# Minibinder variants against a carboxylic ester hydrolase

The target was a carboxylic ester hydrolase from leotiomyceta.

Target sequence: MQLLTAFASVAALAAAGTCQSITKVSGFNSGPTSLGMYVYVPKTLTKPAPIVVAIHHCQGSAQGYSTETKYMPLADSHGFILIYPNSRSSGGCFDVSSTATLTHNGGGDSQTIANMVTYAVANYGGDANRTFVTGTSSGAMMTNVMVGAYPNVFKAGSVYSGVPDGCFYVSGSTATQDPPGWSNSCANGQTTKTAQAWGDLTRSYYPSYTGARPRMQIWHGTADNTLHYPNYAETMKQWSNVLAVDLSKTTSNSPQSGYTQIIYGNGTTATASLVGYSAAGVGHTVPVHETMDLAFFGIA

Starting binder: MFTEEEKAEVARLVEEYAPKFAEFGYTQLGVELDEEDNEITFWAGTPGDSYGYTGDNEDLVRAFRRFLRKVLAKLEEERRRQ

Predicted structure:
Amino acid sequence: MQLLTAFASVAALAAAGTCQSITKVSGFNSGPTSLGMYVYVPKTLTKPAPIVVAIHHCQGSAQGYSTETKYMPLADSHGFILIYPNSRSSGGCFDVSSTATLTHNGGGDSQTIANMVTYAVANYGGDANRTFVTGTSSGAMMTNVMVGAYPNVFKAGSVYSGVPDGCFYVSGSTATQDPPGWSNSCANGQTTKTAQAWGDLTRSYYPSYTGARPRMQIWHGTADNTLHYPNYAETMKQWSNVLAVDLSKTTSNSPQSGYTQIIYGNGTTATASLVGYSAAGVGHTVPVHETMDLAFFGIA
Amino acid sequence: MFTEEEKAEVARLVEEYAPKFAEFGYTQLGVELDEEDNEITFWAGTPGDSYGYTGDNEDLVRAFRRFLRKVLAKLEEERRRQ
């Protein structure tokens, strides 16, 4: 039952606006883990409609992420479905440390999120061929895992202050432990590999997959002291190898002052296989650029 | 199951604490109850950031007071460092 019994907002200035809100999906019981599925489905929608999975940070929630980001009004104007996975761990983090979560159909949180996409395709007219994923911090780490283990589900990802796919592995961690495993070496930016080793690691999570791999947009602040800035370069190495593209263009002050954009392969900001943004002086976490995500996904 | 008394107390706490959170720019303070799953979700939000908590099978009022205390302590500590 999705009857919301309490919700309150305090606006500093404007009162009495129409509030958009996400809805918990009571019919979603697929597992394998106990994440909550929340959705925003625009009232008018041309089906099949694109799907964007938006994944919250530690100490956060699906509700909080839906309000701190601007995806819901953009869903109304551009006609796409939003899925907000909600972590039930005591710290609000998703597991990205266990073999179960890192591996395609391995029984972890990533499989539960993939099952939410299957549910939305079946129940809301979602387009399996236009499905995308994004997230911040813990959700950014999971975004890399989702793209790595479910390249058959997602066409592109956008990662805000994350770590490379598989970087957070902790020997002996399980998909259901609470709190999820945490790799201090990775978080502190001390886990480094060659581009080949990172690419091989990602491919090992779905070894039989031979199809196209999702396009990736990576964002990181240089002053990030939670998931340290070396993770930006390590993530770029990983995806450059997986996507078989080389750095082709560097642009200062793009999209804004203090940001350095790098593009890999042929293409533009919106069409390239891999794009990175280094945000000078920005800490944990780098602000979300929703309209640029939608352009990168081909929705807007 | 959440009682009407628990729901009323949470609503009162939202009214009591909302101005304090607003002083830090956190203008949204929310509580969601899922009776079917016996789940609670709390959040305090500002554009670009939020604090949240999700739990199940908990004392609603005690859990919410704990959330409010923890988040305000973090916000006050951040302000002191500025």

All structures, and all judgments of whether a mutation raised, lowered or preserved binding, were computed rather than measured.

## p.Thr27Pro

Binder Thr27, in strand 1, had no consistent target contact. With p.Thr27Pro, the binder ended up with worse predicted binding, and the start remained the running best. No reliable complex was obtained. Proline lacks a backbone NH and may have disrupted the strand.

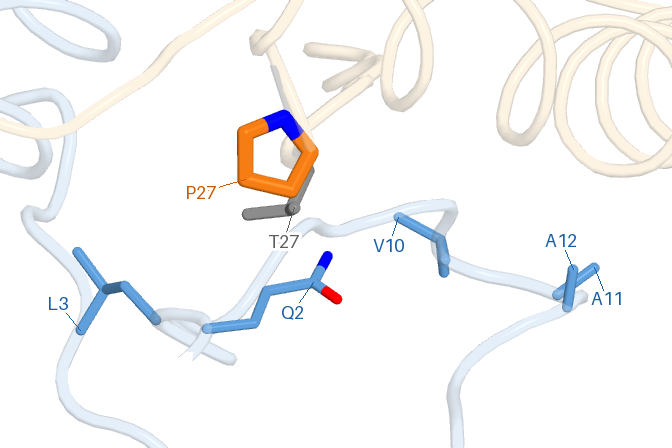
The p.Thr27Pro site, with the old side chain gray, the new one orange and target residues, including Val10, Ala11 and Ala12, blue. The close-ups each come from a single predicted structure, whose polar contacts are dashed; a bond that most other predictions lack is treated as absent in the text.

## p.Leu29Phe, p.Gly30Leu, p.Glu32Trp and p.Asp49Asn

In binder strand 1, Leu29 and Gly30 had no regular partners, while Glu32 hydrogen-bonded to target Tyr38 and Gln63 and lay against Tyr38. Binder Asp49, in strand 3, sat near the like-charged target Glu68. Relative to the running best, the four mutations made a poorer predicted binder and were dropped. The variant could not be placed with confidence. Lost hydrogen bonds or added bulk may explain this, but no mutation was isolated.

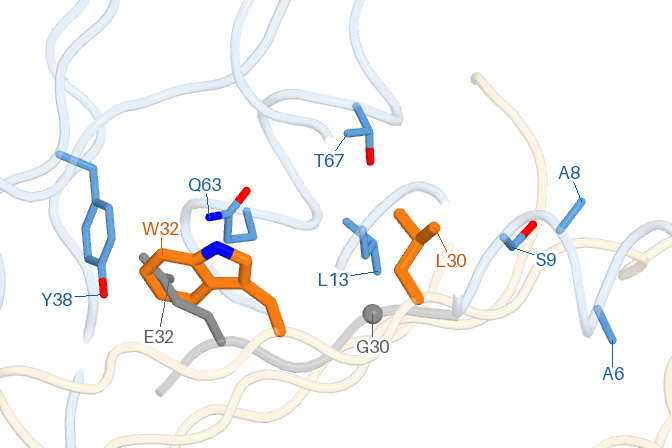
The p.Glu32Trp and p.Gly30Leu sites, with target residues including Tyr38, Gln63 and Thr67.

## p.Glu36Phe

Binder Glu36, in a loop, grazed target Ser26. The mutation was of interest because it impaired predicted binding, and it was discarded. The binding mode became uncertain. An aromatic ring may have suited this loop less than a readily hydrated carboxylate.

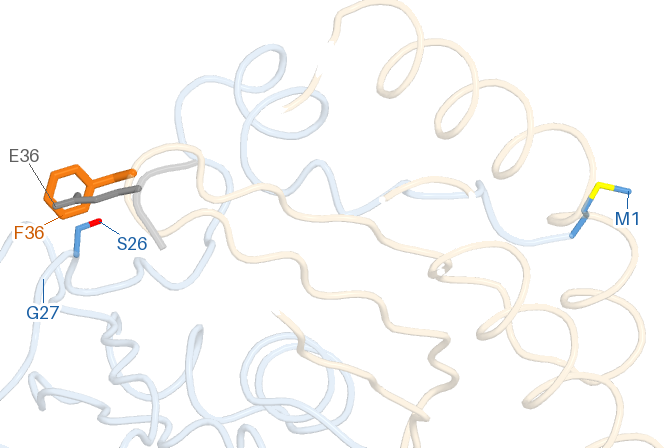
The p.Glu36Phe site with target Met1, Ser26 and Gly27.

## p.Lys74Glu

Binder Lys74, in helix 2, hydrogen-bonded to target Gln59. The predicted consequence of p.Lys74Glu was preserved binding, leaving the running best unchanged. Glu74 made no lasting target contact, suggesting that the hydrogen bond had contributed little.

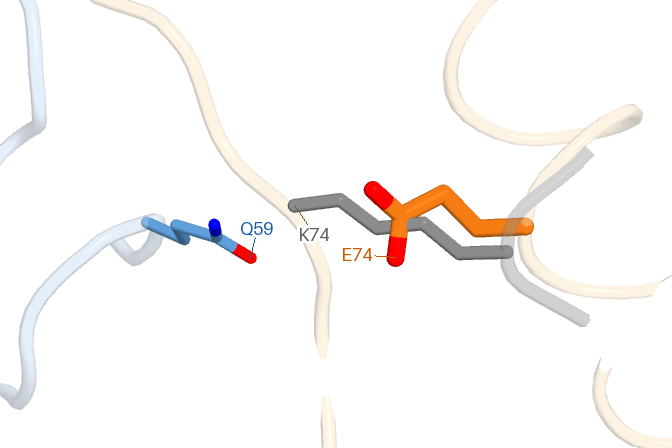
The p.Lys74Glu site with target Gln59.

## p.Thr41Leu

Binder Thr41, in strand 2, lightly contacted target Tyr38, Ser61 and Asn86. As for p.Thr41Leu, the modelled binder ended up binding about as well as before, so threonine stayed.

Leu41 packed against target Tyr38, and the binder shifted, bringing its Tyr51 against target Gln59. However, binder Glu32 lost its hydrogen bond and packing with Tyr38, and binder Gln28 lost its packing with target Thr67. Gains and losses probably cancelled.

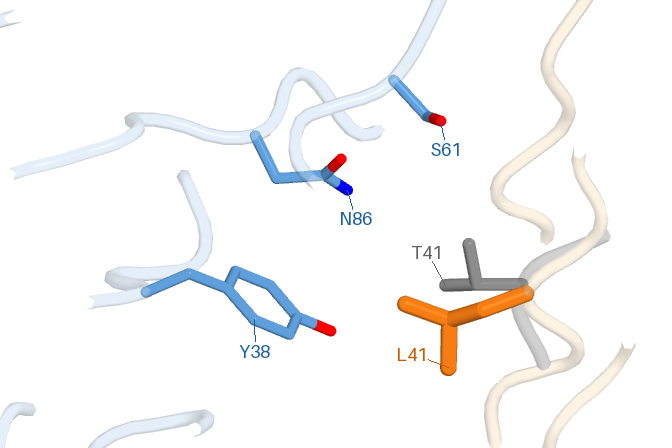
The p.Thr41Leu site with target Tyr38, Ser61 and Asn86.

## p.Ser50Glu

Binder Ser50, in strand 3, rested against target Gly64 and hydrogen-bonded to target Glu68 through both backbone and side chain. Compared with the running best, p.Ser50Glu gave a poorer predicted binder and was rejected. No dependable arrangement emerged. Glutamate was probably too long for the site and repelled by Glu68.

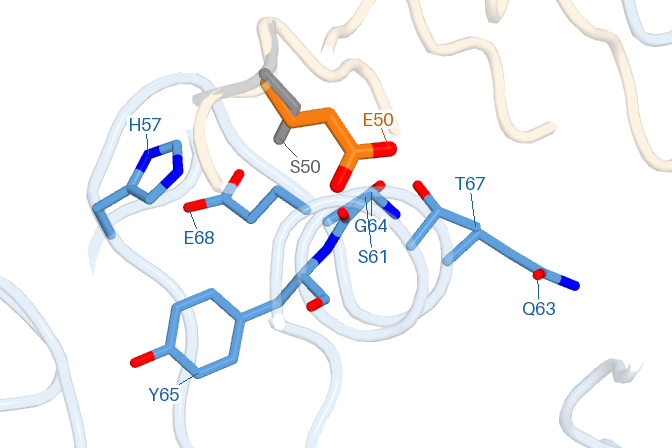
The p.Ser50Glu variant laid onto the earlier design's pose, with target residues including Gly64 and Glu68.

## p.Ala18Gly

Binder Ala18, in helix 1, had no persistent target contact. The mutation merited a look because it improved predicted binding, and it entered the running best. Gly18 had no such contact either, so the contacts did not explain the gain.

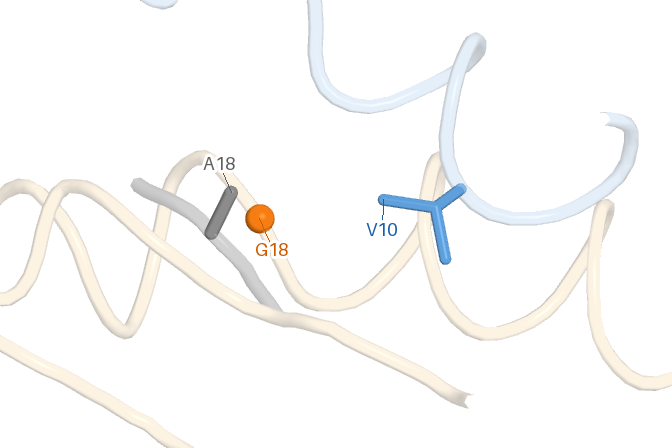
The p.Ala18Gly site with target Val10.

## p.Gln28Thr

Binder Gln28, in strand 1, hydrogen-bonded to and leaned on target Thr67. The computed consequence of p.Gln28Thr was strengthened binding, and it was carried forward. Thr28 had no regular target partner in this model. Its β-branched side chain favors strands, which may have outweighed the lost contacts.

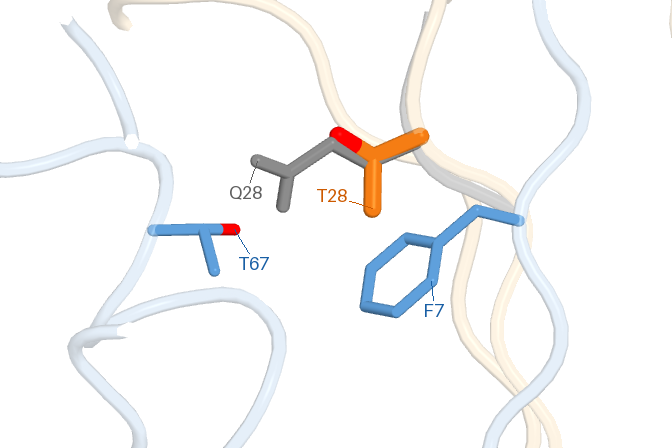
The p.Gln28Thr site with target Phe7 and Thr67.

## p.Asp56Val

Binder Asp56, in strand 3, formed a salt bridge with target Arg88. With p.Asp56Val, the binder ended up binding better in the prediction and became the running best.

Val56 only brushed Arg88. As the binder shifted, its Asp37 gained a salt bridge to that arginine, while its Glu39 stopped packing against it. Valine may have supported the strand while another acid took over the charge pairing.

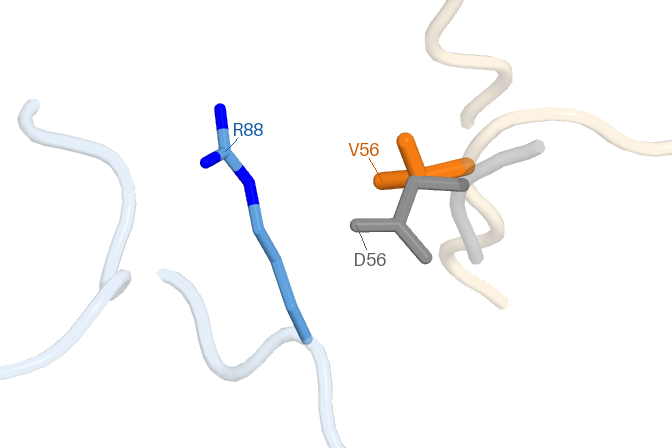
The p.Asp56Val site with target Arg88.

## p.Asp37Glu

Binder Asp37, in a loop, now formed salt bridges with target Lys24 and Arg88. Relative to the running best, p.Asp37Glu made a better predicted binder and was kept. Glu37 held both bridges as the binder moved. The extra methylene perhaps let it reach the two positive charges more comfortably.

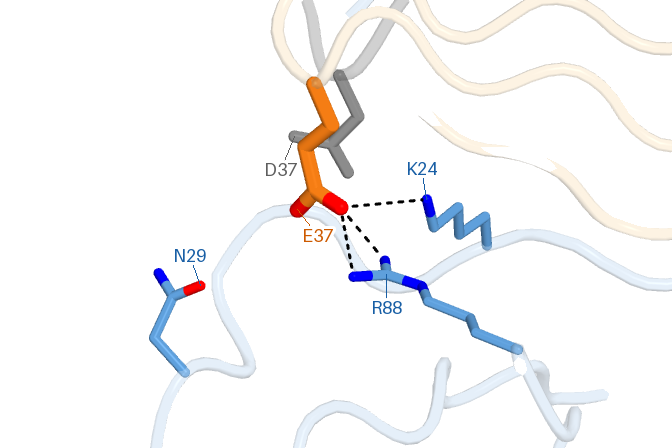
The p.Asp37Glu site with target Lys24, Asn29 and Arg88.

## p.Gly30Ile

Binder Gly30, in strand 1, lacked any stable target contact. The mutation was notable because it severely impaired predicted binding, and it was dropped. No convincing complex was found. There may have been no room for a bulky side chain, which would also fit the earlier variant containing p.Gly30Leu.

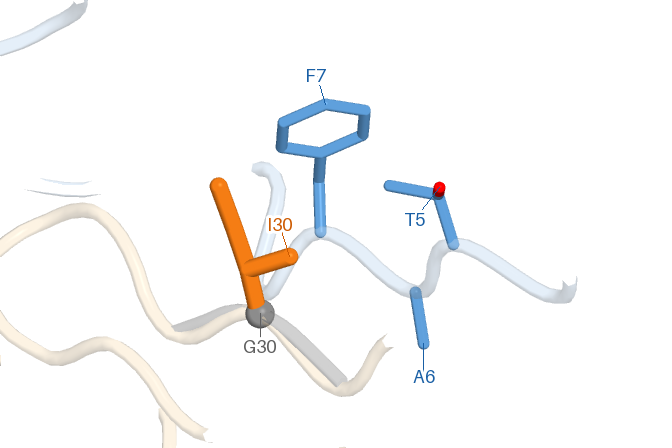
The p.Gly30Ile variant laid onto the earlier design's pose, with target Thr5, Ala6 and Phe7.

## p.Val14Gln

Binder Val14, in helix 1, made glancing contact with target Ala6 and Phe7. The result of p.Val14Gln was stronger predicted binding, giving a new running best. The binder repositioned, with Gln14 just reaching target Val10. So faint a contact explained little, though glutamine's greater helix propensity may have helped.

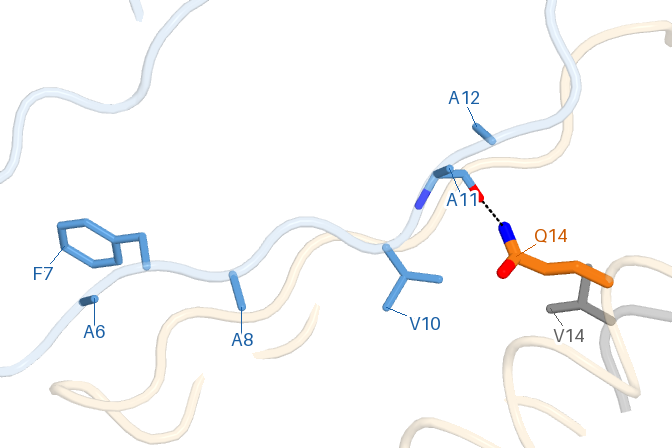
The p.Val14Gln site, with target residues including Ala6, Phe7 and Val10.

## p.Gly18Ala, p.Val31Phe, p.Gly45Ala and p.Asp49Ser

Binder Gly18 (helix 1), Val31 (strand 1) and Gly45 (strand 2) had no consistent target contacts, and Asp49 (strand 3) lay near the negative charge of target Glu68. With all four mutations, the binder ended up with better predicted binding. The set was kept, undoing p.Ala18Gly.

In the shifted complex, binder Phe31 packed against target Phe7 and Ser9 and paired its backbone with Ser9. Binder Gln14 also gained packing and hydrogen bonds with Ser9. Binder Ala45 met target Thr67, binder Ala18 grazed target Ala11 and Leu13, and binder Ser49 brushed Glu68. Added packing, backbone pairing and reduced repulsion could all have contributed, but no single mutation could be credited.

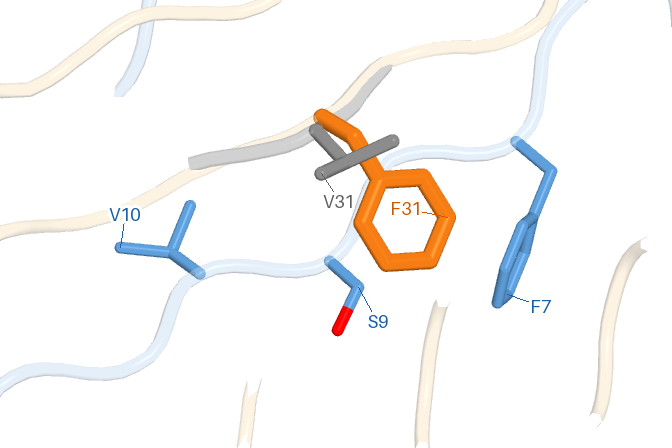
The p.Val31Phe site with target Phe7, Ser9 and Val10.

## p.Phe31Tyr

Binder Phe31, in strand 1, lay against target Phe7 and Ser9 and shared a backbone hydrogen bond with the latter. Relative to the running best, p.Phe31Tyr made an equivalent predicted binder and was not adopted. Tyr31 retained those contacts, and binder Asp34 gained packing with target Ala6. The hydroxyl apparently added little to the ring.

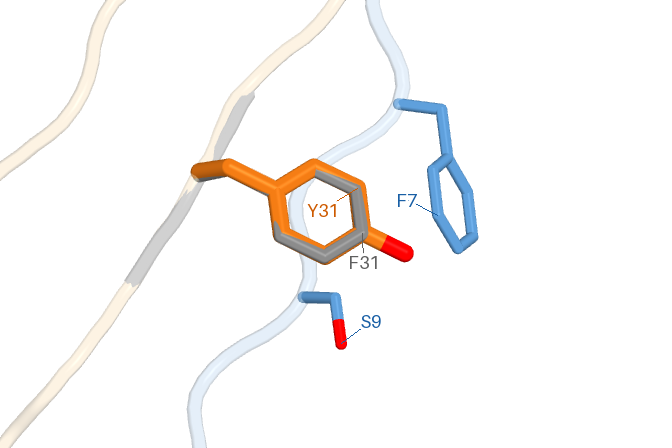
The p.Phe31Tyr site with target Phe7 and Ser9.

## p.Thr27Val

Binder Thr27, in strand 1, by now paired its backbone with target Leu13 and rested on target Ala14. The mutation was worth noting because it hardly moved predicted binding, and threonine stayed.

The binder shifted so that Val27 paired with the backbone of target Val10 and packed against Val10 and Leu13. Binder Ser50 gained a hydrogen bond to target His57, while binder Gln14 lost its contacts with target Ser9. The two arrangements seemed to be of similar value.

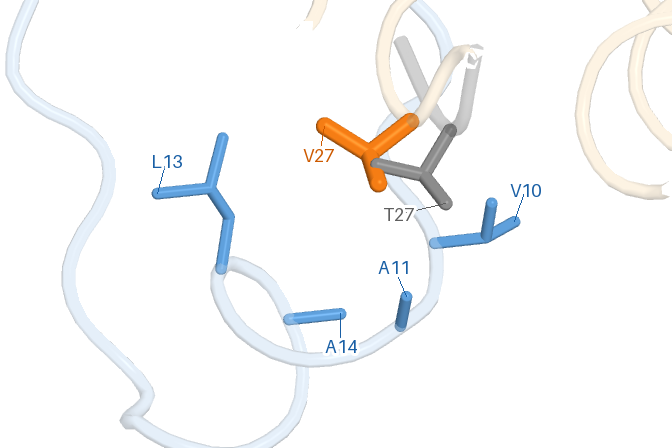
The p.Thr27Val site with target Val10, Ala11, Leu13 and Ala14.

## p.Ala22Met

Binder Ala22, in helix 1, sat against target Leu13. The expected consequence of p.Ala22Met was preserved binding, so the running best stood. Met22 found no lasting target partner, and binder Thr27 lost its packing with target Ala14, suggesting that these contacts were minor.

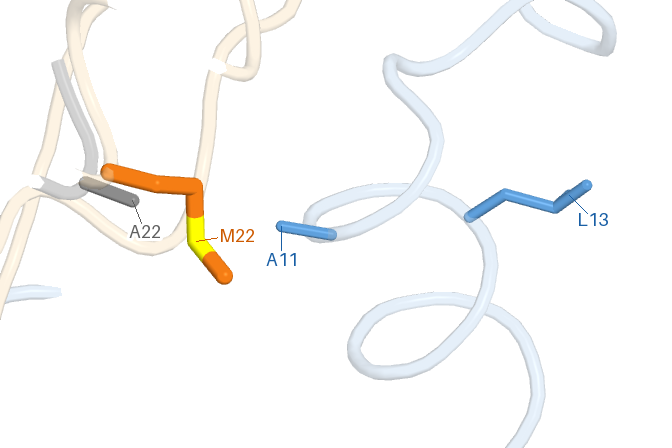
The p.Ala22Met site with target Ala11 and Leu13.

## The final design and what the predictions favored

The best design carried p.Val14Gln, p.Gln28Thr, p.Val31Phe, p.Asp37Glu, p.Gly45Ala, p.Asp49Ser and p.Asp56Val. It was predicted to bind far better than the start, with a confidently modelled interface.

Final binder: MFTEEEKAEVARLQEEYAPKFAEFGYTTLGFELDEEENEITFWAATPGSSYGYTGVNEDLVRAFRRFLRKVLAKLEEERRRQ

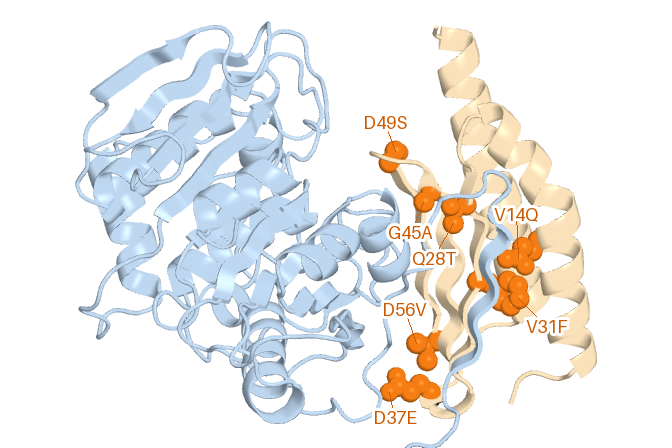
The whole final complex, with the target pale blue, the binder pale orange and side chains that differ from the start as orange spheres.

The predictions favored backbone pairing of binder Thr27, Leu29, Phe31 and Leu33 with target Leu13, Ala11, Ser9 and Phe7, respectively. Threonine or valine served at binder position 27, and phenylalanine or tyrosine at 31, with the polar binder Gln14 bonding to target Ser9.

Against the target helix, the favored binder set compact Thr28 and Ala45 on Thr67, and a small hydrogen-bonding Ser50 beside Gly64 and Glu68. Binder Trp43 covered target Val10, Gln63 and Gly64, while binder Glu32 bonded to target Tyr38 and Gln63.

Target Lys24 and Arg88 were matched by acids at binder positions 34, 37 and 39, with glutamate preferred at 37, although it finally bridged only Arg88. Binder Thr54 and Val56 packed against that arginine.

The predictions argued against proline at binder position 27, bulk at 30, phenylalanine at 36, and glutamate at 50, next to target Glu68.